Q: An isoleucine on one strand of this target, a SnoaL-like protein from Pedobacter, meets the starting nanobody through both its side chain and its backbone.

The target sequence is: MNLPDLISAFVKAENDYEIDAYVACFTPDAVVFDEGKNHQGRNQIKTWKEETNEKYHTVMEPIEYSGYDDMGKLSAMISGTFEGSPILFSFQFKFADGLIQSLKITN

The starting nanobody is: QVQLQESGGGLVQAGGSLRLSCAASGSTSGISIMGWYRQAPGKQREFVAISGSIINSYAGSVKGRFTISRDNAKNTVYLQMNSLEPEDTAVYYCNVWVGNVEYWGQGTQVTVSA

The predicted pose of the binder on its target:
């Protein structure tokens, strides 16, 4: 099962720690919901990603992807410097204009 | 709903092998992710192996010794455990996802003697 090009780029940017490439996967007005907080727009998403990369040093292993119309779900094993690593996380996407309009991260 | 039945556990000497099976029954349409976790006495349940449509992944402590595989026609996931060590002694649990709903088996005991 192949990942869509956008999701493949998202995973690669995450694992390469390429923050500009990561942010480029999102629409300018995108929102990321993570740990009970919303990060609105590319500037907040960039700051959030810088902070989480520094704090957790994560590696993402995509396990399963399913998509329909303008939505998608990636299930990935996330390893990092946090207790209980690795953990299976759900990444729920909504897409607009070929980019990520919203992302909800849960476990 | 989905029912999970593990089998294949038992007592084995260090260095030996076991193969665990977990058959899913009931409303099994749309099973996406199947995996194995384990819990040793006095410890928290820990990840062992997981299988999805993209890749399989393993805990570092079992990589190279354990192999996860699936027979999707039978809705069954397997765990081939080679080079078993006493530290692998635990109750092994099957875990299955159908969409966003997670299911767990009742567990099968694996005991590895020195």

How do they fit together?

A: That isoleucine is the target's I63. The binder's CDR2 runs along the target strand from E61 to E64, CDR1 touches I63 and E64, and CDR3 reaches the target's K73 and L88. All structures and effects on binding here are computed, judged from a predicted interface rather than measured.

Q: Give me a call on the binder mutation I33→P: keep, cut, or indifferent?

A: Cut; predicted binding worsens sharply. I33 in CDR1 rests against the target's I63 and E64, and the proline variant cannot be placed reliably. Proline has less reach and constrains the backbone, either of which could disturb the fit.

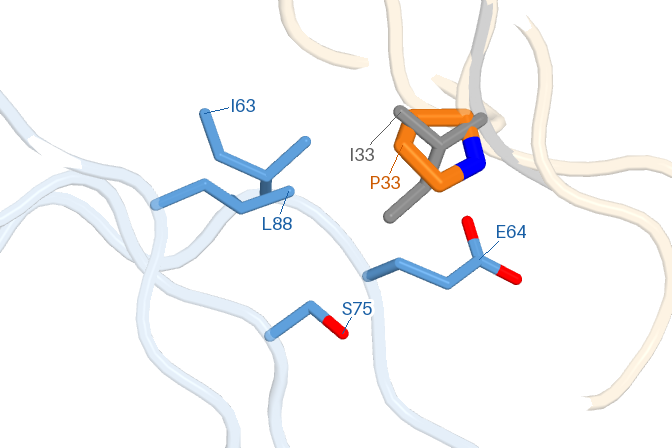
I33→P is overlaid on the earlier pose, with the old side chain gray, the new one orange, and target residues I63, E64, S75 and L88 blue. Each close-up shows one of several predicted models, with close polar atoms joined by dashes; a bond that most other predictions lack is treated as absent in the text.

Q: Is N100→D predicted to make the starting design a weaker binder?

A: No, a stronger one in the prediction, and it becomes the current lead. N100 in CDR3 hydrogen-bonds to the target's K73, and aspartate turns that into a salt bridge. The likely benefit is a negative charge beside the lysine with almost no change in size.

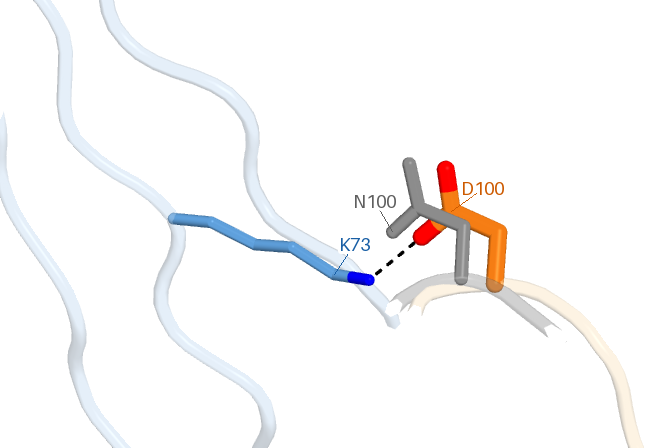
N100→D is shown with the target's K73.

Q: Does I33→V impair the current lead's modelled binding?

A: Yes, it is predicted to be badly impaired. In the current lead, I33 touches the target's I63, E64 and L88, while valine leaves the binding arrangement uncertain. Valine is only one carbon smaller, so this round and the proline result suggest that isoleucine's full reach matters.

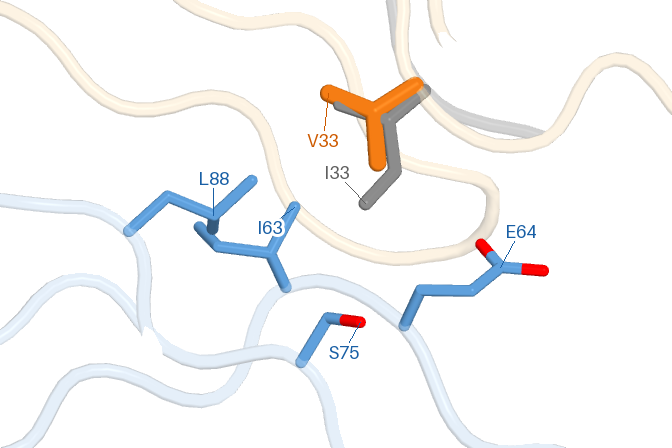
I33→V is overlaid on the earlier pose beside target residues I63, E64, S75 and L88.

Q: What is the call on I55→Y: keep, cut, or indifferent?

A: Cut; expected binding is far worse. I55 in CDR2 leans on the target's I63, and no dependable complex emerges with tyrosine. The large ring may be hard to accommodate so close to the strand.

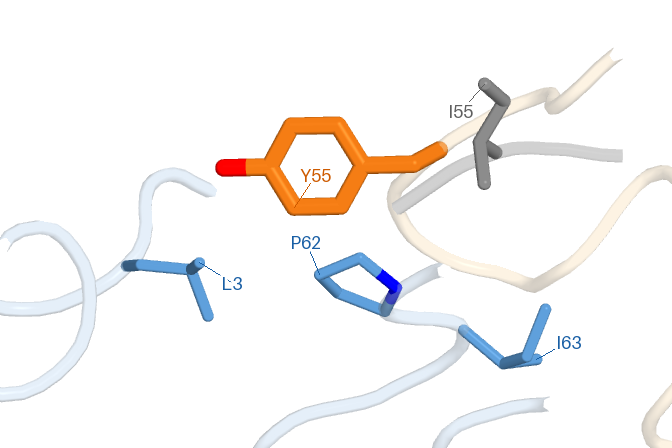
I55→Y appears with target residues L3, P62 and I63.

Q: Would I54→F be expected to make a weaker binder?

A: Yes, much weaker by prediction. I54 in CDR2 nestles among the target's L3, P62, I63 and E64, and its backbone hydrogen-bonds to that of I63. Phenylalanine instead touches M1, N2, E64 and Y65, and that bond is gone. The ring seems too large for the original niche.

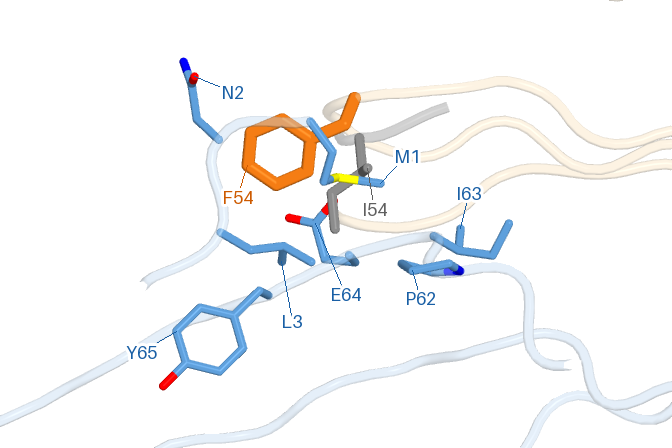
I54→F is shown among target residues M1 to L3 and P62 to Y65.

Q: Does G52→L impair predicted binding?

A: Yes, computed binding suffers severely. G52 in CDR2 only grazes the target's I63 and E64, yet with leucine the binder has no trustworthy placement. There may be no room for a side chain, or the loop may need a backbone shape that glycine adopts easily.

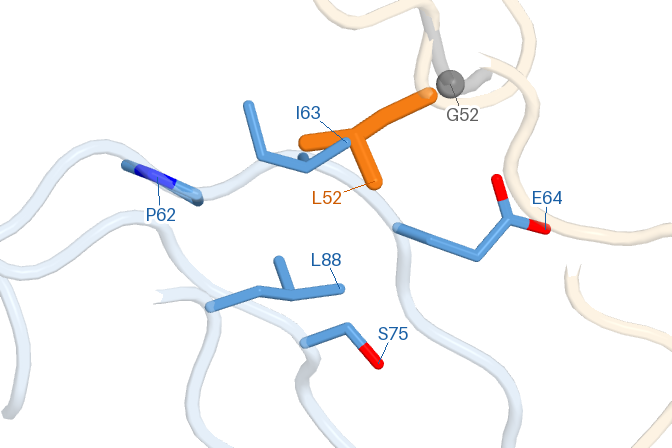
G52→L is overlaid on the earlier pose near target residues P62, I63 and E64.

Q: Keep, cut, or indifferent on I54→V?

A: Keep; predicted binding improves, so the current lead now carries V54 and D100. Valine preserves the contacts with the target's L3, P62, I63 and E64, including the backbone bond to I63. Nearby, the binder's S53 gains a backbone hydrogen bond with the target's M1, and the binder's I55 gains contact with the target's P62. A slightly smaller side chain may let the loop settle more closely.

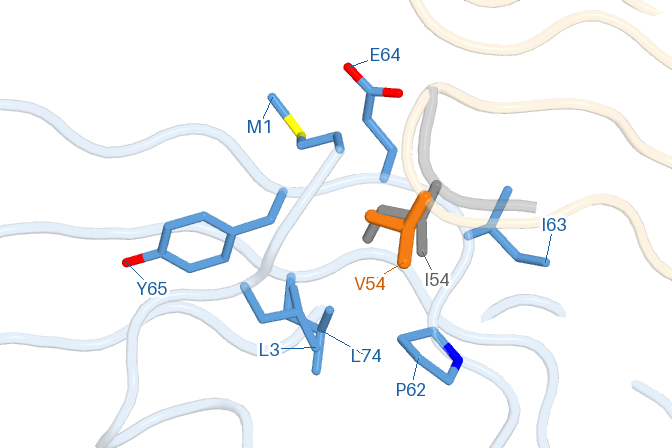
I54→V appears with target residues including M1, L3, P62, I63 and E64.

Q: Does S57→I make the current lead a weaker binder in the model?

A: Yes, it is predicted to be far weaker. S57 in CDR2 hydrogen-bonds to the target's E61, which an isoleucine side chain cannot do. Isoleucine may give up that bond without fitting well enough to compensate, but its position is too uncertain to tell.

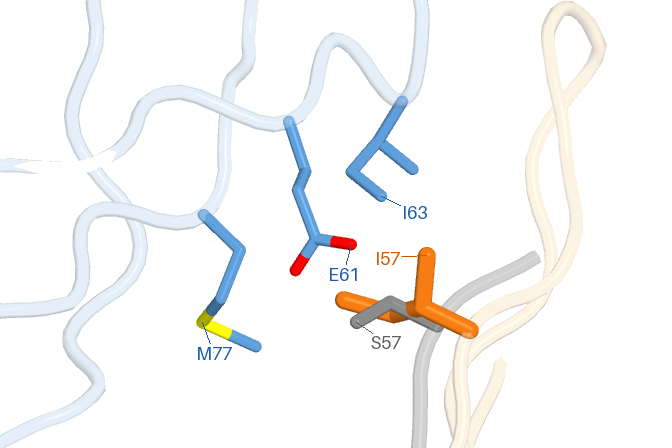
S57→I is shown with target residues E61, I63 and M77.

Q: Is V54→G expected to impair binding?

A: Yes, modelled binding drops steeply, and no reliable arrangement is found. Glycine removes the side chain that sits among the target's L3, P62, I63 and E64, and may loosen the backbone that bonds to I63. Taken with phenylalanine and isoleucine, this suggests a niche that needs filling, but only by something compact.

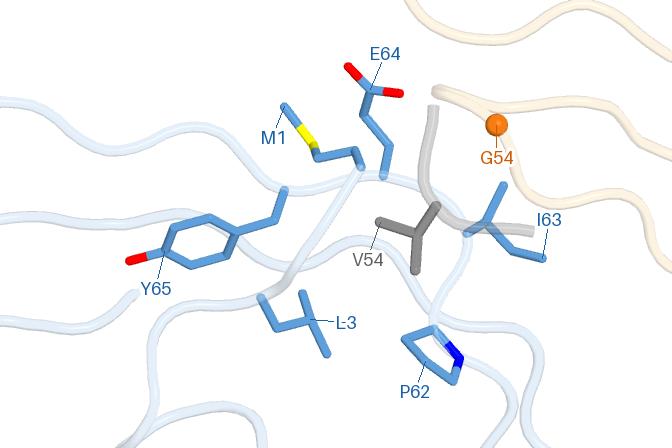
V54→G is overlaid on the earlier pose near target residues L3, P62, I63 and E64.

Q: Give me a call on I55→A + S57→F: keep, cut, or indifferent?

A: Keep; computed binding improves, and both mutations join the current lead. Position 55 gives up contacts with the target's E61 and P62 and forms a backbone-to-backbone hydrogen bond with I63. Position 57 trades its hydrogen bond to the target's E61 for a ring lying against E61 and M77. Alanine may let the backbones approach, and methionine is a good partner for an aromatic ring, but the mutations arrive together, so neither can take the credit alone.

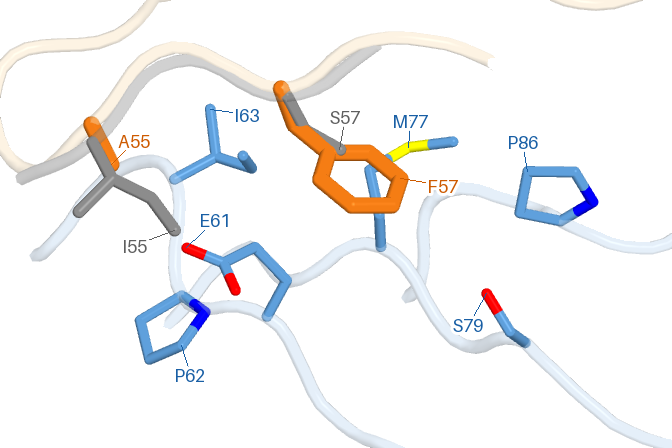
I55→A + S57→F is shown with target residues including E61, P62, I63 and M77.

Q: Is D100→W predicted to give a weaker binder?

A: Yes, weaker in the model. The salt bridge to the target's K73 gives way to ring contacts with K73 and Q92, and the binder's I33 loses touch with the target's I63. Of the residues tried here, the one that complements lysine's charge appears to suit it best.

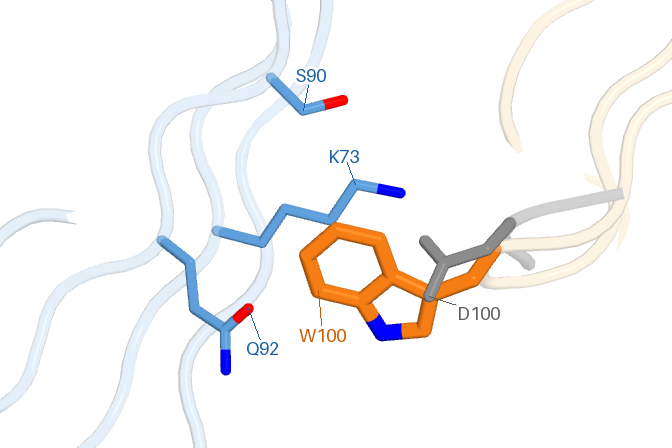
D100→W appears with target residues K73, S90 and Q92.

Q: Does F57→N impair computed binding?

A: Yes, the predicted loss is large. F57 covers the target's E61 and M77, whereas the asparagine variant has no clear placement. A small polar amide probably cannot replace that broad surface. Isoleucine also fares poorly here, though in an earlier design, so shape may matter as well as hydrophobicity.

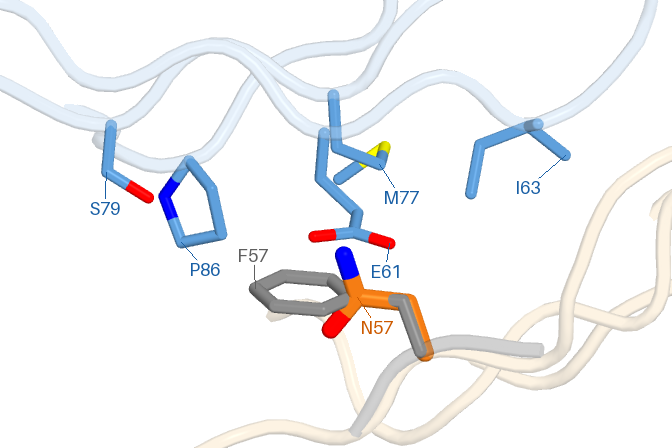
F57→N is overlaid on the earlier pose near target residues E61, I63 and M77.

Q: Is I50→L a keep, a cut, or indifferent?

A: A cut; predicted binding is much worse. I50 in CDR2 touches a hydrophobic patch formed by the target's I63, M77 and L88. Leucine retains M77 and L88 but loses I63, although the binder's F57 now reaches that residue. The two side chains are the same size, so the position of the branch is the likely difference.

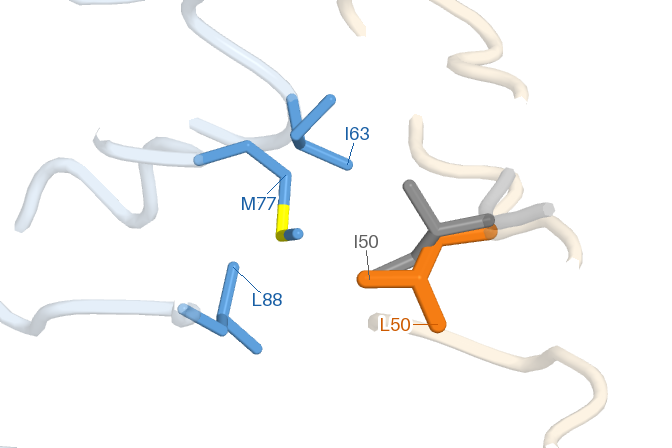
I50→L is shown with target residues I63, M77 and L88.

Q: Would A55→I + W97→E be expected to make a weaker binder?

A: Yes, far weaker as modelled. Isoleucine at 55 touches the target's I63 but loses the backbone bond to it. In CDR3, position 97 exchanges tryptophan's contact with the target's L88 for a salt bridge to K73, and elsewhere the binder's V54 gains contact with the target's M1. The new interactions apparently do not make up for the old ones, and either mutation or both could be responsible.

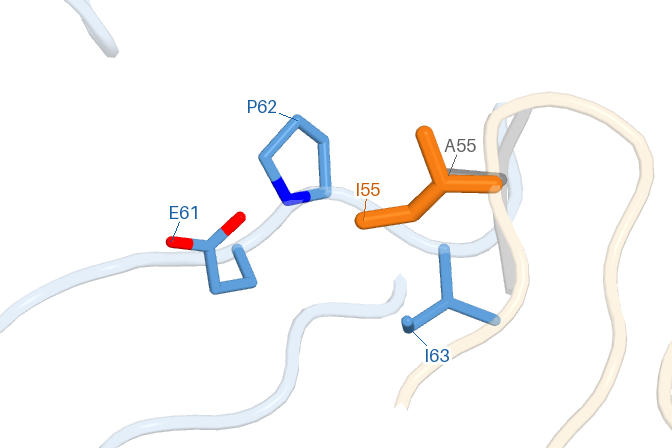
A55→I appears with target residues E61, P62 and I63.

Q: Does G52→T impair modelled binding?

A: Yes, it is predicted to be heavily impaired. Glycine merely brushes the target's I63 and E64, and threonine leaves the complex poorly defined, so the contacts do not explain the loss. As with leucine, tight space or backbone shape is a plausible cause.

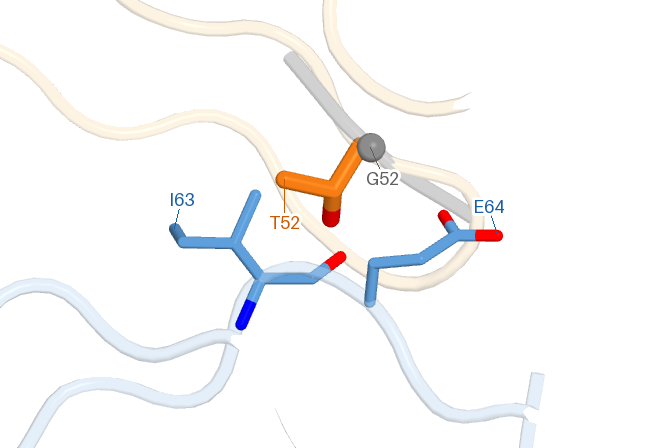
G52→T is overlaid on the earlier pose beside target residues I63 and E64.

Q: What is the call on S32→I + S53→A: keep, cut, or indifferent?

A: Cut; expected binding worsens greatly. Position 32 in CDR1 touches the target's E64 either way. In CDR2, alanine at 53 keeps the backbone bonds to the target's I63 and E64, but loses serine's side-chain hydrogen bond to E64 and its contact with M1. The binder's F57 also picks up the target's P86. Losing the hydroxyl is a reasonable suspect, but its effect cannot be separated from the added bulk at 32.

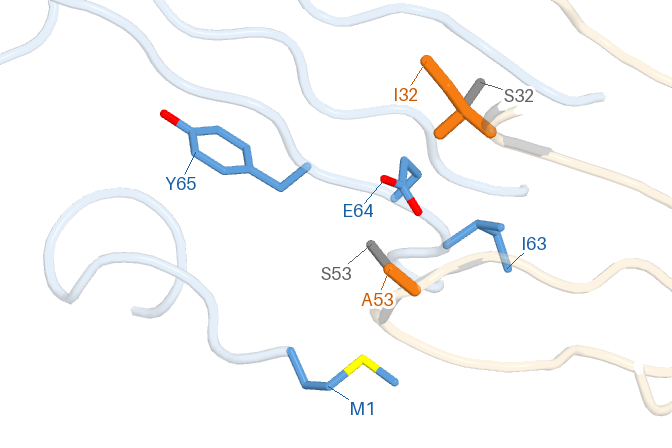
S32→I + S53→A is shown with target residues M1, I63, E64 and Y65.

Q: Which design comes out best overall?

A: The one carrying I54→V + I55→A + S57→F + N100→D. It is predicted to bind far better than the starting nanobody, and its interface is modelled with confidence.

Its sequence is: QVQLQESGGGLVQAGGSLRLSCAASGSTSGISIMGWYRQAPGKQREFVAISGSVANFYAGSVKGRFTISRDNAKNTVYLQMNSLEPEDTAVYYCNVWVGDVEYWGQGTQVTVSA

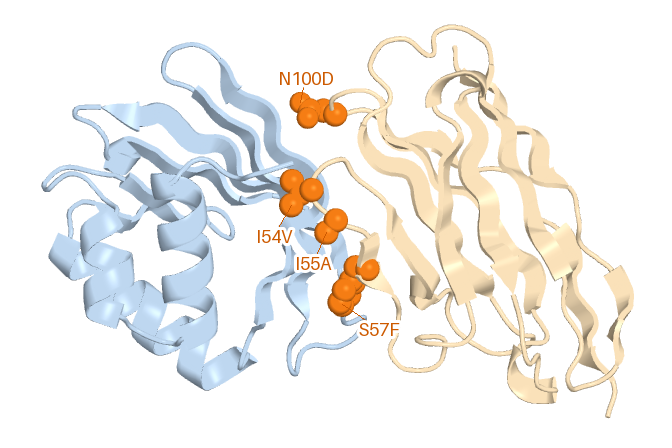
The whole final complex is shown with the target pale blue, the binder pale orange, and the side chains that differ from the start as orange spheres.

Q: So what does this target want from a binder?

A: The predictions favor a CDR2 that lies closely along the target strand, with binder positions 53 to 55 hydrogen-bonding to the backbone of the target's I63. They favor glycine at 52 and a compact hydrophobic residue at 54, valine over isoleucine. Serine at 53, bonding to the target's E64, and alanine at 55 belong to the preferred design, though the evidence for each comes from paired mutations.

Around that strand, they favor hydrophobic cover for the target's I63, M77 and L88, with isoleucine at binder positions 33 and 50 and phenylalanine at 57. The binder's W97 and framework F47 add to this cover, but neither is tested alone. At binder position 100, they favor aspartate facing the target's K73.

They disfavor large rings at binder positions 54, 55 and 100, glycine at 54, leucine or threonine at 52, isoleucine or asparagine at 57, and proline at 33. Even I33→V and I50→L carry large predicted costs, so a side chain here appears to need a matching shape as well as suitable chemistry.